The target is an Activator of Hsp90 ATPase 1 family protein from Actinomycetes, possibly a single domain of it. The binding site is a face of beta strands rich in arginine, bordered by loops and a proline-rich stretch near the N terminus.

Target sequence: MLHGALRQPPQGPRPARPPRPYRGGEPVTRPRPTGLTKDAGYEIGVSRTLPLPPGTLWRYITGPEGLALWLGRDADITPERGSAYRTGDGTTGEVRGYHEGSRIRLTHRPPGSDQESTVQMTVTPRGEKSLLRFHQERLTSGAEREDRRRHWQSVMDEVTGALLPEGNR

The starting design is a 64-residue minibinder with three helices: MSLRERLKAFLREYFEEYVGEIEEDTLMEMMYGEGKEFLREYFGVEDEDYLDDVVYDVATELFR

A model of the two together, with the target as the first chain:
């Protein structure tokens, strides 16, 4: 049994153990709306396993063409925590984490917006393939979450199209 | 056992039973959302970037 020996951490106020989230692929929605976290607002993630080695995917997704697709036109980021970035369309933010080969975490403020979110891109090995994931948190509403889901799905389609030969899709 | 190892063990034990039972995107979303909430509340760790690193490590292990 994968679950049976779980030890709870030391006490203090702690939430009840959440229910099993899904059975047979059906989401558990009773405790909170889908994608709403207790502390971090709404969140969304989109992922896809790509038949590429992680290094190949990383080099593309962090190069100028990849950054333009997922972060913004003319995006260039310094691989150091605390560095600022700005895109050609006016998005601004700060690097919060940069782990070469595996993940980038950024704050993200669209032009003209007082709203800031956090975006994370990760590359995870899956055997000889790679999982590409985009995750965004601190979104302000379910409507914004759905807009960002469509955005990240579109980005994923564009990245897939750019990286895979036509006969290998 | 180090703090990091305790955080990873907690997440692994909590989430591993769902691997193969729920859609991967949904499970990943929960690990980065609820998973971090649990670490903040149960262990008092508030560095969001560190918590993401811990979740990333566990997810990499669970989905090999």
């Amino acid at each position: 049994m994968l679950h049976g020996a779980l030890r709870q951490p030391p006490q203090g106020p702690r939430p009840a153990r959440p229910p099993r989230p899904y059975r047979g692929g059906e989401p558990v929605t009773r405790p909170r709306p889908t994608g709403l976290t207790k502390d971090a607002g709404y969140e969304i993630g989109v992922s896809r396993t790509l038949p590429l080695p992680p290094g190949t995917l990383w080099r593309y997704i962090t190069g100028p063409e990849g950054l333009a697709l997922w972060l913004g036109r003319d995006a260039d980021i310094t691989p150091e925590r605390g560095s600022a970035y700005r895109t050609g369309d006016g998005t601004t933010g700060e690097v919060r984490g940069y782990h070469e080969g595996s993940r980038i975490r950024l704050t993200h403020r669209p032009p003209g917006s007082d709203q800031e979110s956090t975006v994370q891109m990760t590359v995870t090995p899956r055997g000889e393939k790679s999982l590409l994931r985009f995750h965004q948190e601190r979104l302000t509403s379910g409507a914004e979450r759905e807009d960002r889901r469509r955005h990240w799905q579109s980005v994923m389609d564009e990245v897939t199209g750019a990286l895979l030969p036509e006969g290998n899709r | 056992m180090s703090l990091r190892e305790r955080l990873k063990a907690f997440l692994r034990e909590y989430f591993e039973e769902y691997v193969g039972e729920i859609e991967e995107d949904t499970l990943m979303e929960m690990m980065y959302g609820e998973g971090k909430e649990f670490l903040r509340e149960y262990f008092g760790v508030e560095d969001e970037d560190y918590l993401d690193d811990v979740v990333y490590d566990v997810a990499t292990e669970l989905f090999r």

All structures and effects described here are computed, and none has been confirmed by experiment. Each round makes replacements in the parent, the best design so far, and is compared with it.

## Round 1: position 29

E29Y is computed to be unfavorable. In the parent, Glu29 on helix 2 packs against target Glu43 and forms a salt bridge with target Arg145. Tyrosine gives up that charge pairing and adds bulk, either of which could matter, but the variant has no reliable pose to inspect.

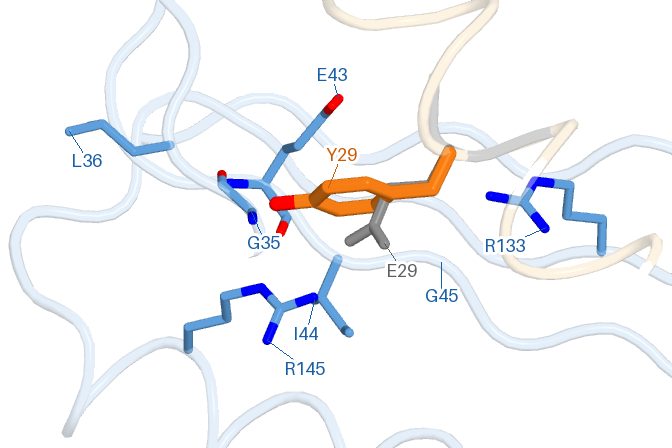
E29Y overlaid on the parent's pose near target Glu43 and Arg145, with the old side chain gray, the new one orange and target residues blue. Dashes in these pictures mark polar contacts in a single prediction; a bond that most other predictions lack is treated as absent in the text.

## Round 2: positions 18 and 25

With Y18F and D25L, predicted affinity is much lower. Binder Tyr18 only grazes the target, whereas Asp25 hydrogen-bonds to target Ser47 and pairs with Arg133. Leucine's side chain can do neither, making it the likelier cause, though the replacements come together and the variant's placement is uncertain.

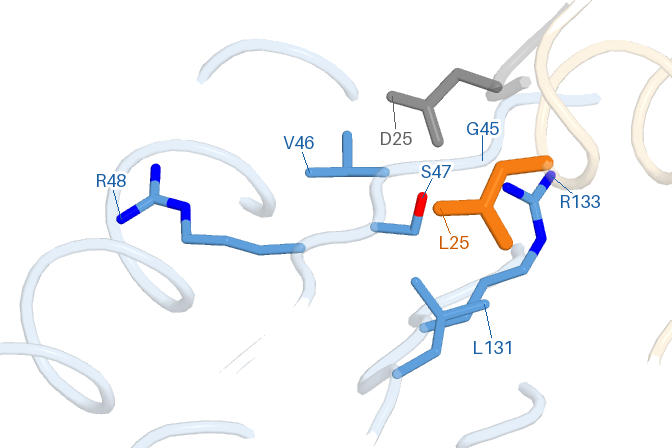
D25L overlaid on the parent's pose near target Ser47 and Arg133.

## Round 3: position 56

Y56F is predicted to be highly advantageous and becomes the parent. On helix 3, Tyr56 packs against target Ser102, Arg103 and Thr122 and hydrogen-bonds to the Val123 backbone. Phenylalanine loses that bond, keeps the packing and adds Thr124. The pose shifts, and binder Tyr32 gains a hydrogen bond to target Gln120. The ring apparently sits better without its hydroxyl.

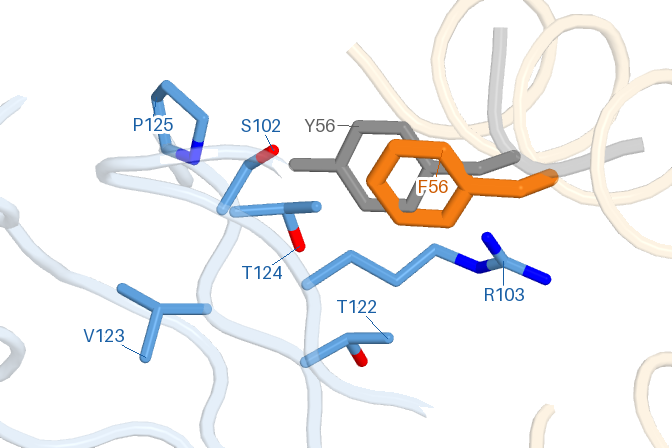
Y56F with target Ser102, Arg103, Thr122, Val123 and Thr124.

## Round 4: positions 24, 43 and 47

E24Q, F43Y and D47E make a much poorer predicted binder. Of the original residues, only Glu24 has a steady contact, a salt bridge with target Arg126 that neutral glutamine cannot form. With three replacements and no dependable pose, the cause stays open.

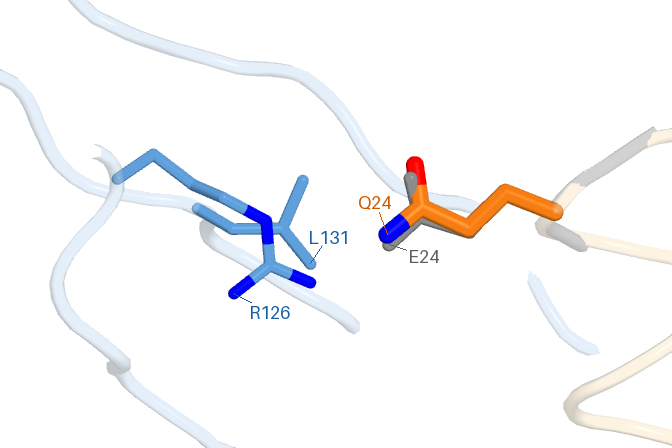
E24Q overlaid on the parent's pose near target Arg126 and Leu131.

## Round 5: position 52

D52E is predicted to be severely damaging. Binder Asp52 forms salt bridges with target Arg103 and Arg105 and hydrogen-bonds to Gln120, close to the like-charged Glu137. Glutamate keeps the charge but adds a methylene, which may be too long for this crowded spot. No trustworthy pose emerges to check that.

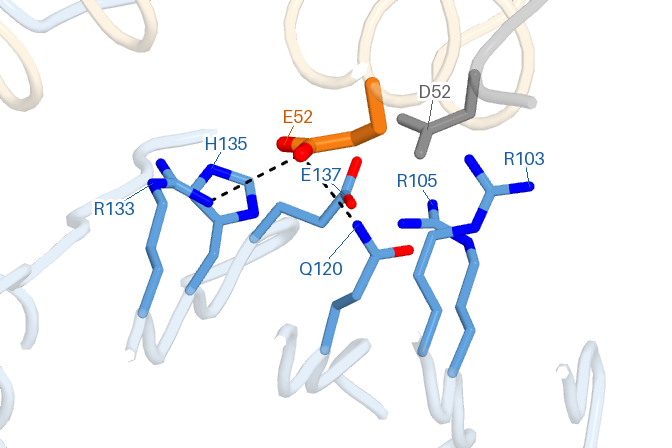
D52E with target Arg103, Arg105, Gln120 and Glu137.

## Round 6: position 3

Predicted affinity is far lower with L3F. Neither side chain at this helix 1 position holds a steady target contact, yet the pose shifts and binder Tyr14, Tyr18 and Met30 lose their packing against target Arg17, Arg20 and Pro21. The larger ring may act indirectly, by disturbing how the binder's helices fit together.

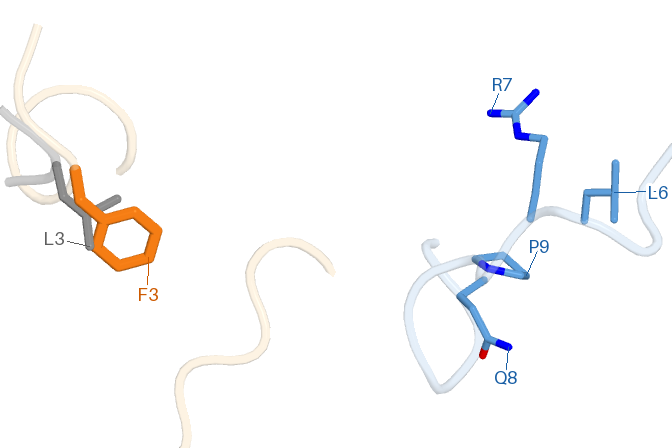
L3F with target Leu6, Arg7, Gln8 and Pro9.

## Round 7: positions 49 and 56

Together, D49N and F56Q are computed to be strongly unfavorable. Binder Asp49 pairs with target Arg81, Arg96 and Arg105, and asparagine trades those salt bridges for hydrogen bonds involving backbone. Gln56 hydrogen-bonds to target Ser102, Val123 and Thr124 but keeps only Thr122 as a packing partner. The new polar bonds seem a poor exchange for charge pairing and a broad ring, though the two effects cannot be separated.

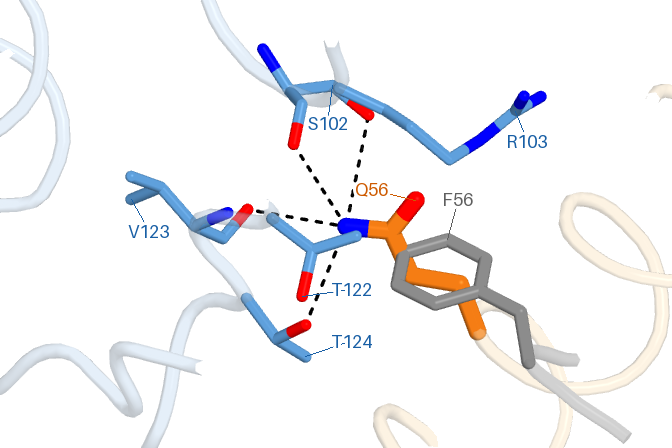
F56Q with target Ser102, Arg103, Thr122, Val123 and Thr124.

## Round 8: position 41

E41Y gives a far poorer predicted binder. Glu41 on helix 2 just brushes target Lys38, and tyrosine finds no steady partner. In the shifted pose, binder Glu29 loses its contacts with target Ile44 and Gly45. The local contacts do little to explain so large an effect.

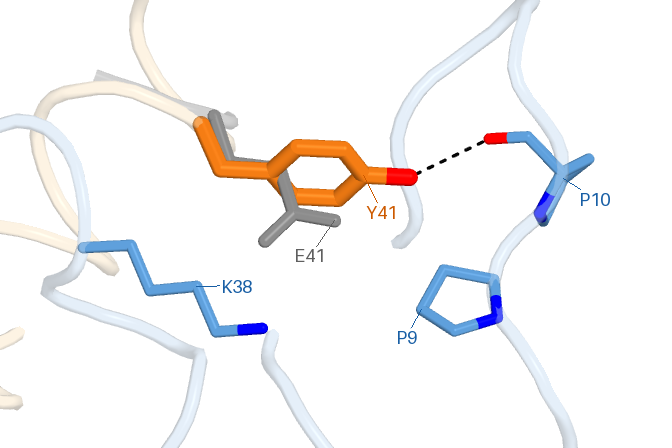
E41Y with target Pro9, Pro10 and Lys38.

## Round 9: positions 13, 43 and 49

The combination of E13D, F43I and D49T is predicted to be very damaging. Shortening binder Glu13 removes salt bridges with target Arg14 and Arg17, while position 43 has no steady contact either way. Thr49 hydrogen-bonds to target Arg81 but cannot replace the aspartate's salt bridges. Packing on target Pro18 and Pro21 also recedes, so several losses may contribute.

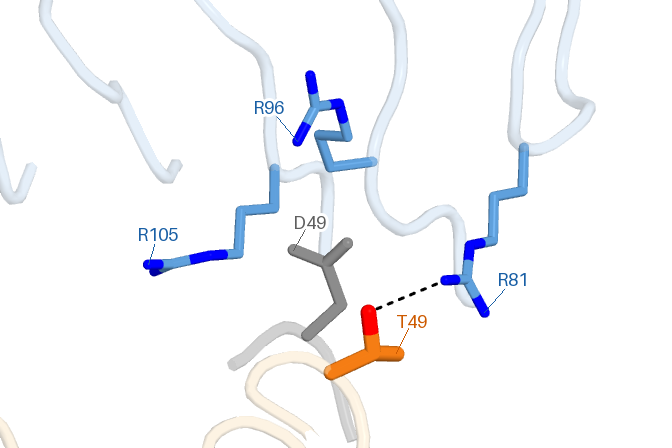
D49T with target Arg81, Arg96 and Arg105.

## Round 10: position 47

D47L is computed to be highly unfavorable. Asp47 lies in the binder loop before helix 3 with no lasting target contact, and the variant cannot be placed reliably. Contacts offer no explanation, although aspartate often caps the start of a helix, which leucine's side chain cannot do.

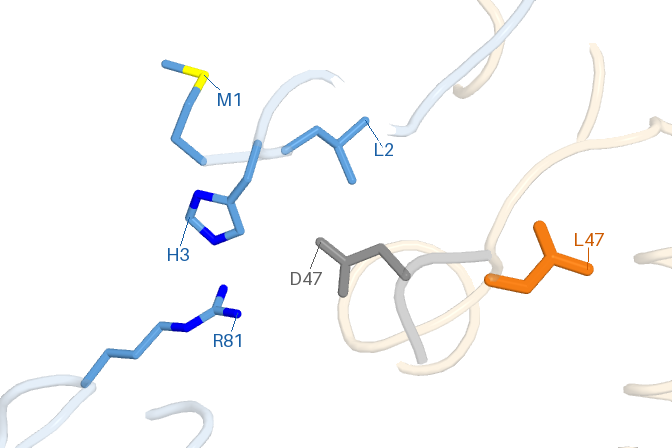
D47L overlaid on the parent's pose near target Met1, Leu2, His3 and Arg81.

## Round 11: position 52

Predicted affinity is higher with D52N, which is carried forward. Asparagine gives up the salt bridges with target Arg103 and Arg105, but hydrogen-bonds to Arg105 and Gln120 and still packs on Arg105. It also ends the like-charge encounter with target Glu137. Set beside D52E, this suggests the spot prefers a short polar side chain that needs no charge.

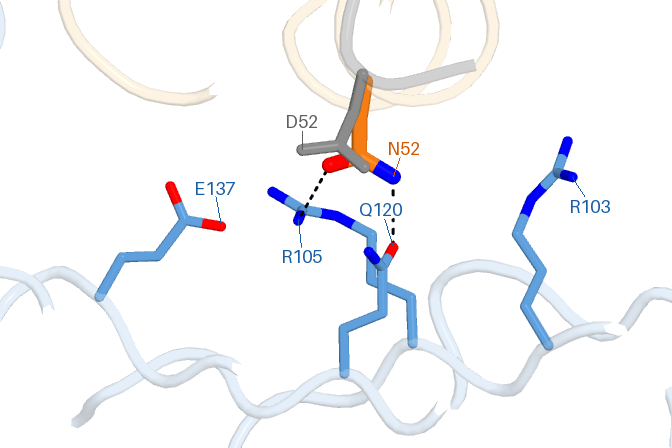
D52N with target Arg103, Arg105, Gln120 and Glu137.

## Round 12: positions 16, 17 and 36

E16R, E17K and K36R yield a better predicted binder, and all three enter the parent. Binder positions 16 and 17 have no steady target contact before or after. Arg36, like the lysine it replaces, pairs with target Glu137 while lying near Arg105. The pose shifts, but these unchanged contacts neither explain the gain nor single out a replacement.

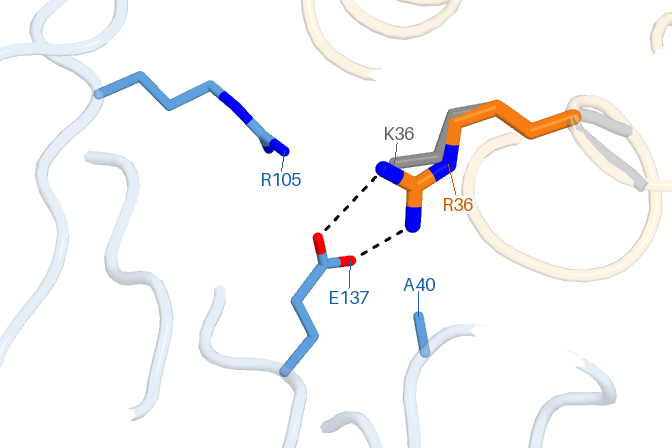
K36R with target Ala40, Arg105 and Glu137, the old binder overlaid on the new pose.

## Round 13: positions 30, 37 and 56

With M30W, E37R and F56Y, predicted affinity is much lower. Trp30 packs on target Pro15, where methionine only grazed Glu43. Reversing the charge at binder position 37 swaps a salt bridge with target Arg32 for likely repulsion from Arg17. Tyr56 regains its bond to target Val123 and loses Thr124. That agrees with round 3, though the other replacements may share the cost.

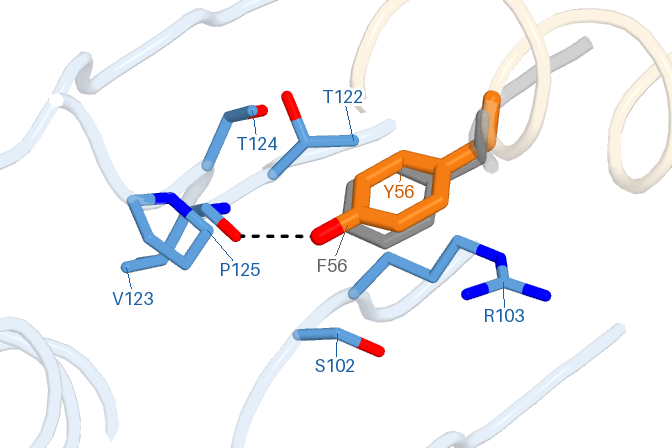
F56Y with target Ser102, Arg103, Thr122, Val123 and Thr124.

## Round 14: positions 17, 52 and 63

K17E, N52D and F63L are jointly computed to be unfavorable. Binder position 17 still has no steady partner. Asp52 restores the salt bridges with target Arg103 and Arg105, while Leu63 keeps a backbone hydrogen bond to target Arg126 but loses the ring's packing there. As in round 11, the design with more salt bridges at position 52 fares less well, although here the change is not isolated.

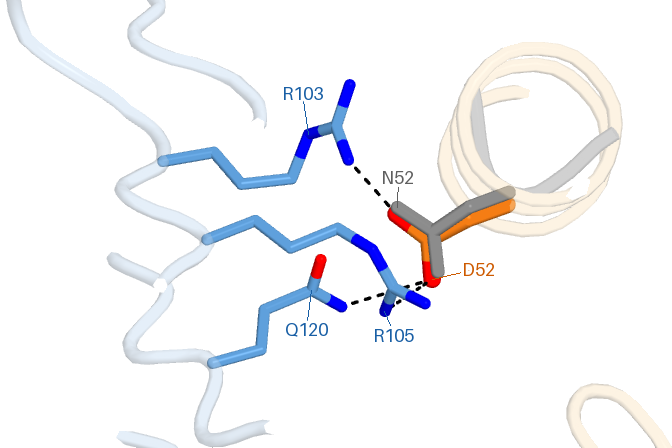
N52D with target Arg103, Arg105 and Gln120.

## Round 15: positions 28 and 49

M28H with D49E is predicted to be advantageous, and this design becomes the parent. His28 packs on target Arg133, as methionine did. The longer Glu49 keeps the salt bridge with target Arg105, loses the one with Arg96, and packs on both Arg81 and Arg96. Binder Thr60 also settles against target Thr124. Broader packing may account for the gain, but neither replacement is tested alone.

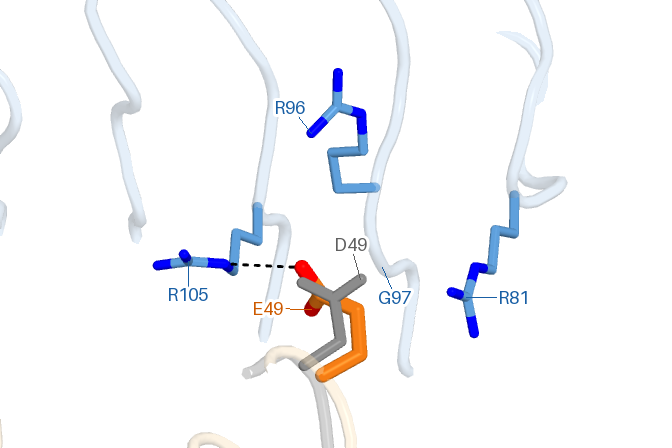
D49E with target Arg81, Arg96 and Arg105.

## Round 16: positions 32 and 49

Y32Q and E49V produce a far poorer predicted binder, with no credible pose. In the parent, Tyr32 hydrogen-bonds to target Gln120 and packs on His135, while Glu49 lies among target arginines. Glutamine lacks the ring, and valine lacks both reach and charge, so either could be responsible.

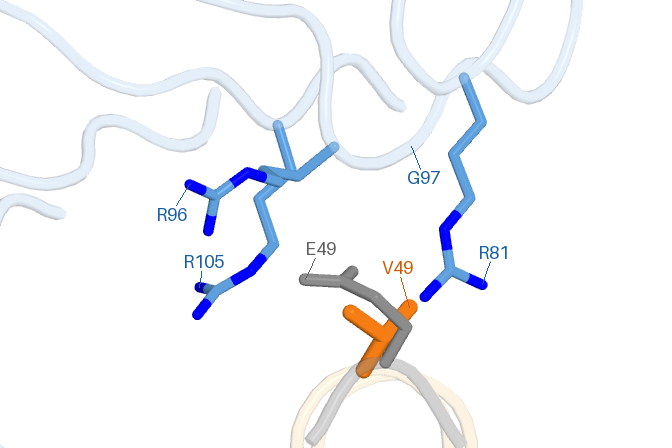
E49V overlaid on the parent's pose near target Arg81, Arg96 and Arg105.

## Round 17: positions 21, 32 and 63

Predicted affinity is lower with E21R, Y32F and F63L. Binder loop position 21 makes no steady contact in either form, and Leu63 retains the backbone bond to target Arg126. Phe32 loses the hydrogen bond to target Gln120 and only skims His135. The hydroxyl therefore looks useful here, unlike at position 56, though the accompanying replacements leave doubt.

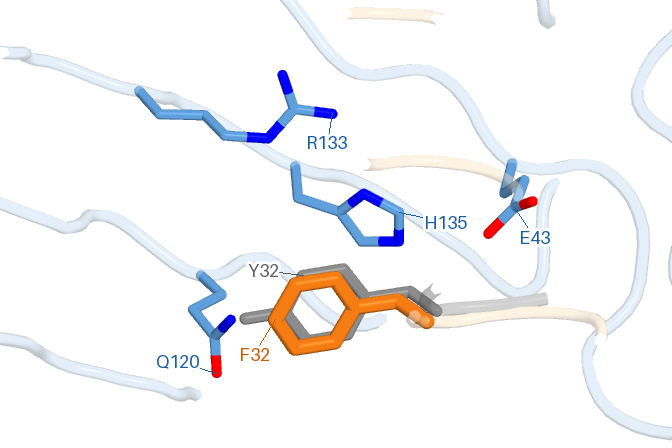
Y32F with target Glu43, Gln120, Arg133 and His135.

## Round 18: positions 38 and 53

F38L plus D53P is predicted to be damaging. Binder Phe38 packs on target Arg17, a contact leucine does not hold. Asp53 forms a salt bridge with target Arg103, which proline hardly reaches. Proline may also strain helix 3, giving the pair several plausible costs.

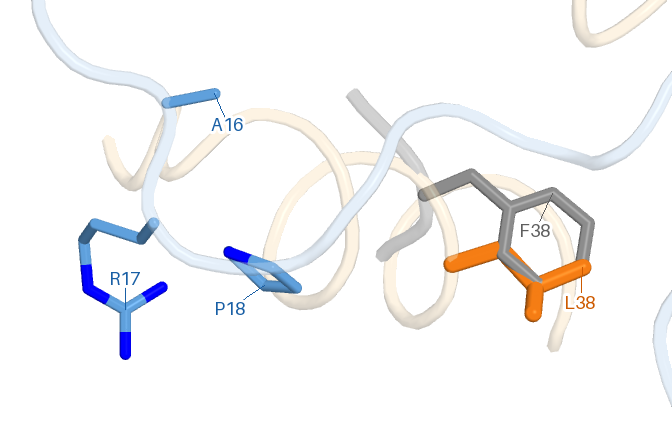
F38L with target Ala16, Arg17 and Pro18.

## Round 19: positions 29 and 30

E29K and M30E are computed to be strongly unfavorable. Lys29 still packs on target Glu43, but loses Ile44 and the Gly45 backbone bond, and faces Arg145 with a like charge instead of a salt bridge. Glu30 packs on target Leu6, where methionine had little contact with the target. Alongside round 1, this points toward keeping glutamate at position 29, without excluding a cost from M30E.

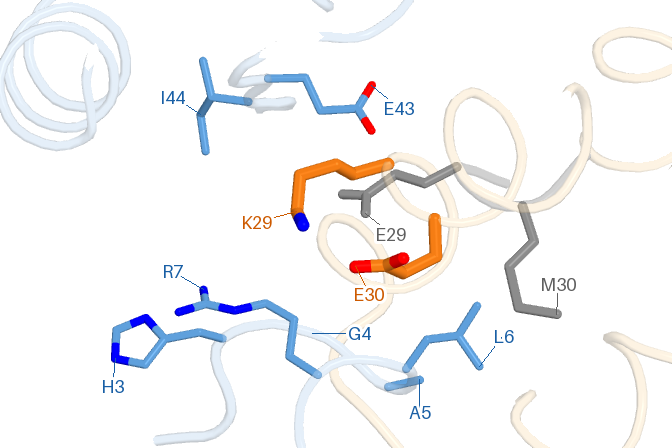
E29K and M30E with target Leu6, Arg7, Glu43 and Ile44.

## The resulting design

The best design is the parent from round 15, carrying E16R, E17K, M28H, K36R, D49E, D52N and Y56F. It is a much better predicted binder than the start, and its interface is modelled with confidence.

Its sequence: MSLRERLKAFLREYFRKYVGEIEEDTLHEMMYGEGREFLREYFGVEDEEYLNDVVFDVATELFR

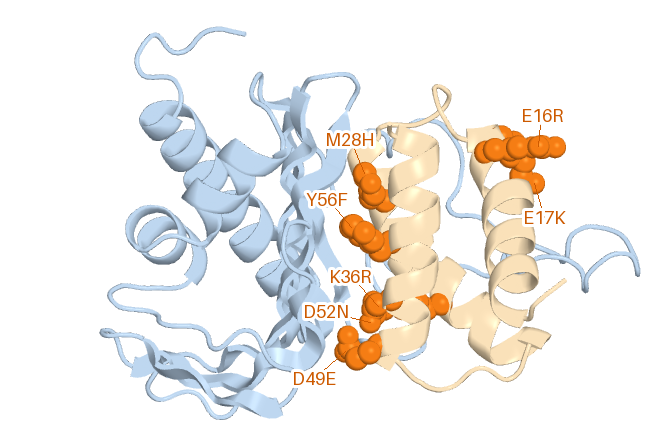
The whole final complex, with the target pale blue, the binder pale orange and side chains that differ from the start as orange spheres.

## What this target wants

The predictions favor an interface carried by binder helices 2 and 3. Single replacements give the clearest guidance: phenylalanine at 56 to cover target Ser102, Arg103, Thr122 and Thr124; short, neutral asparagine at 52 beside target Arg105; and glutamate at 29 to meet target Gly45 and Arg145.

Combined replacements suggest, less firmly, keeping tyrosine at 32 for target Gln120 and His135, and phenylalanine at 38 for target Arg17. They also favor acidic side chains at binder positions 24, 25, 37, 49 and 53, facing target Arg126, Ser47, Arg32, Arg105 and Arg103 respectively.

The predictions argue against reversing the charges at 29 and 37, lengthening 52 to glutamate, or putting a polar group on 56. They also discourage treating positions with little target contact as free to change, since phenylalanine at 3, tyrosine at 41 and leucine at 47 each sharply lower predicted affinity.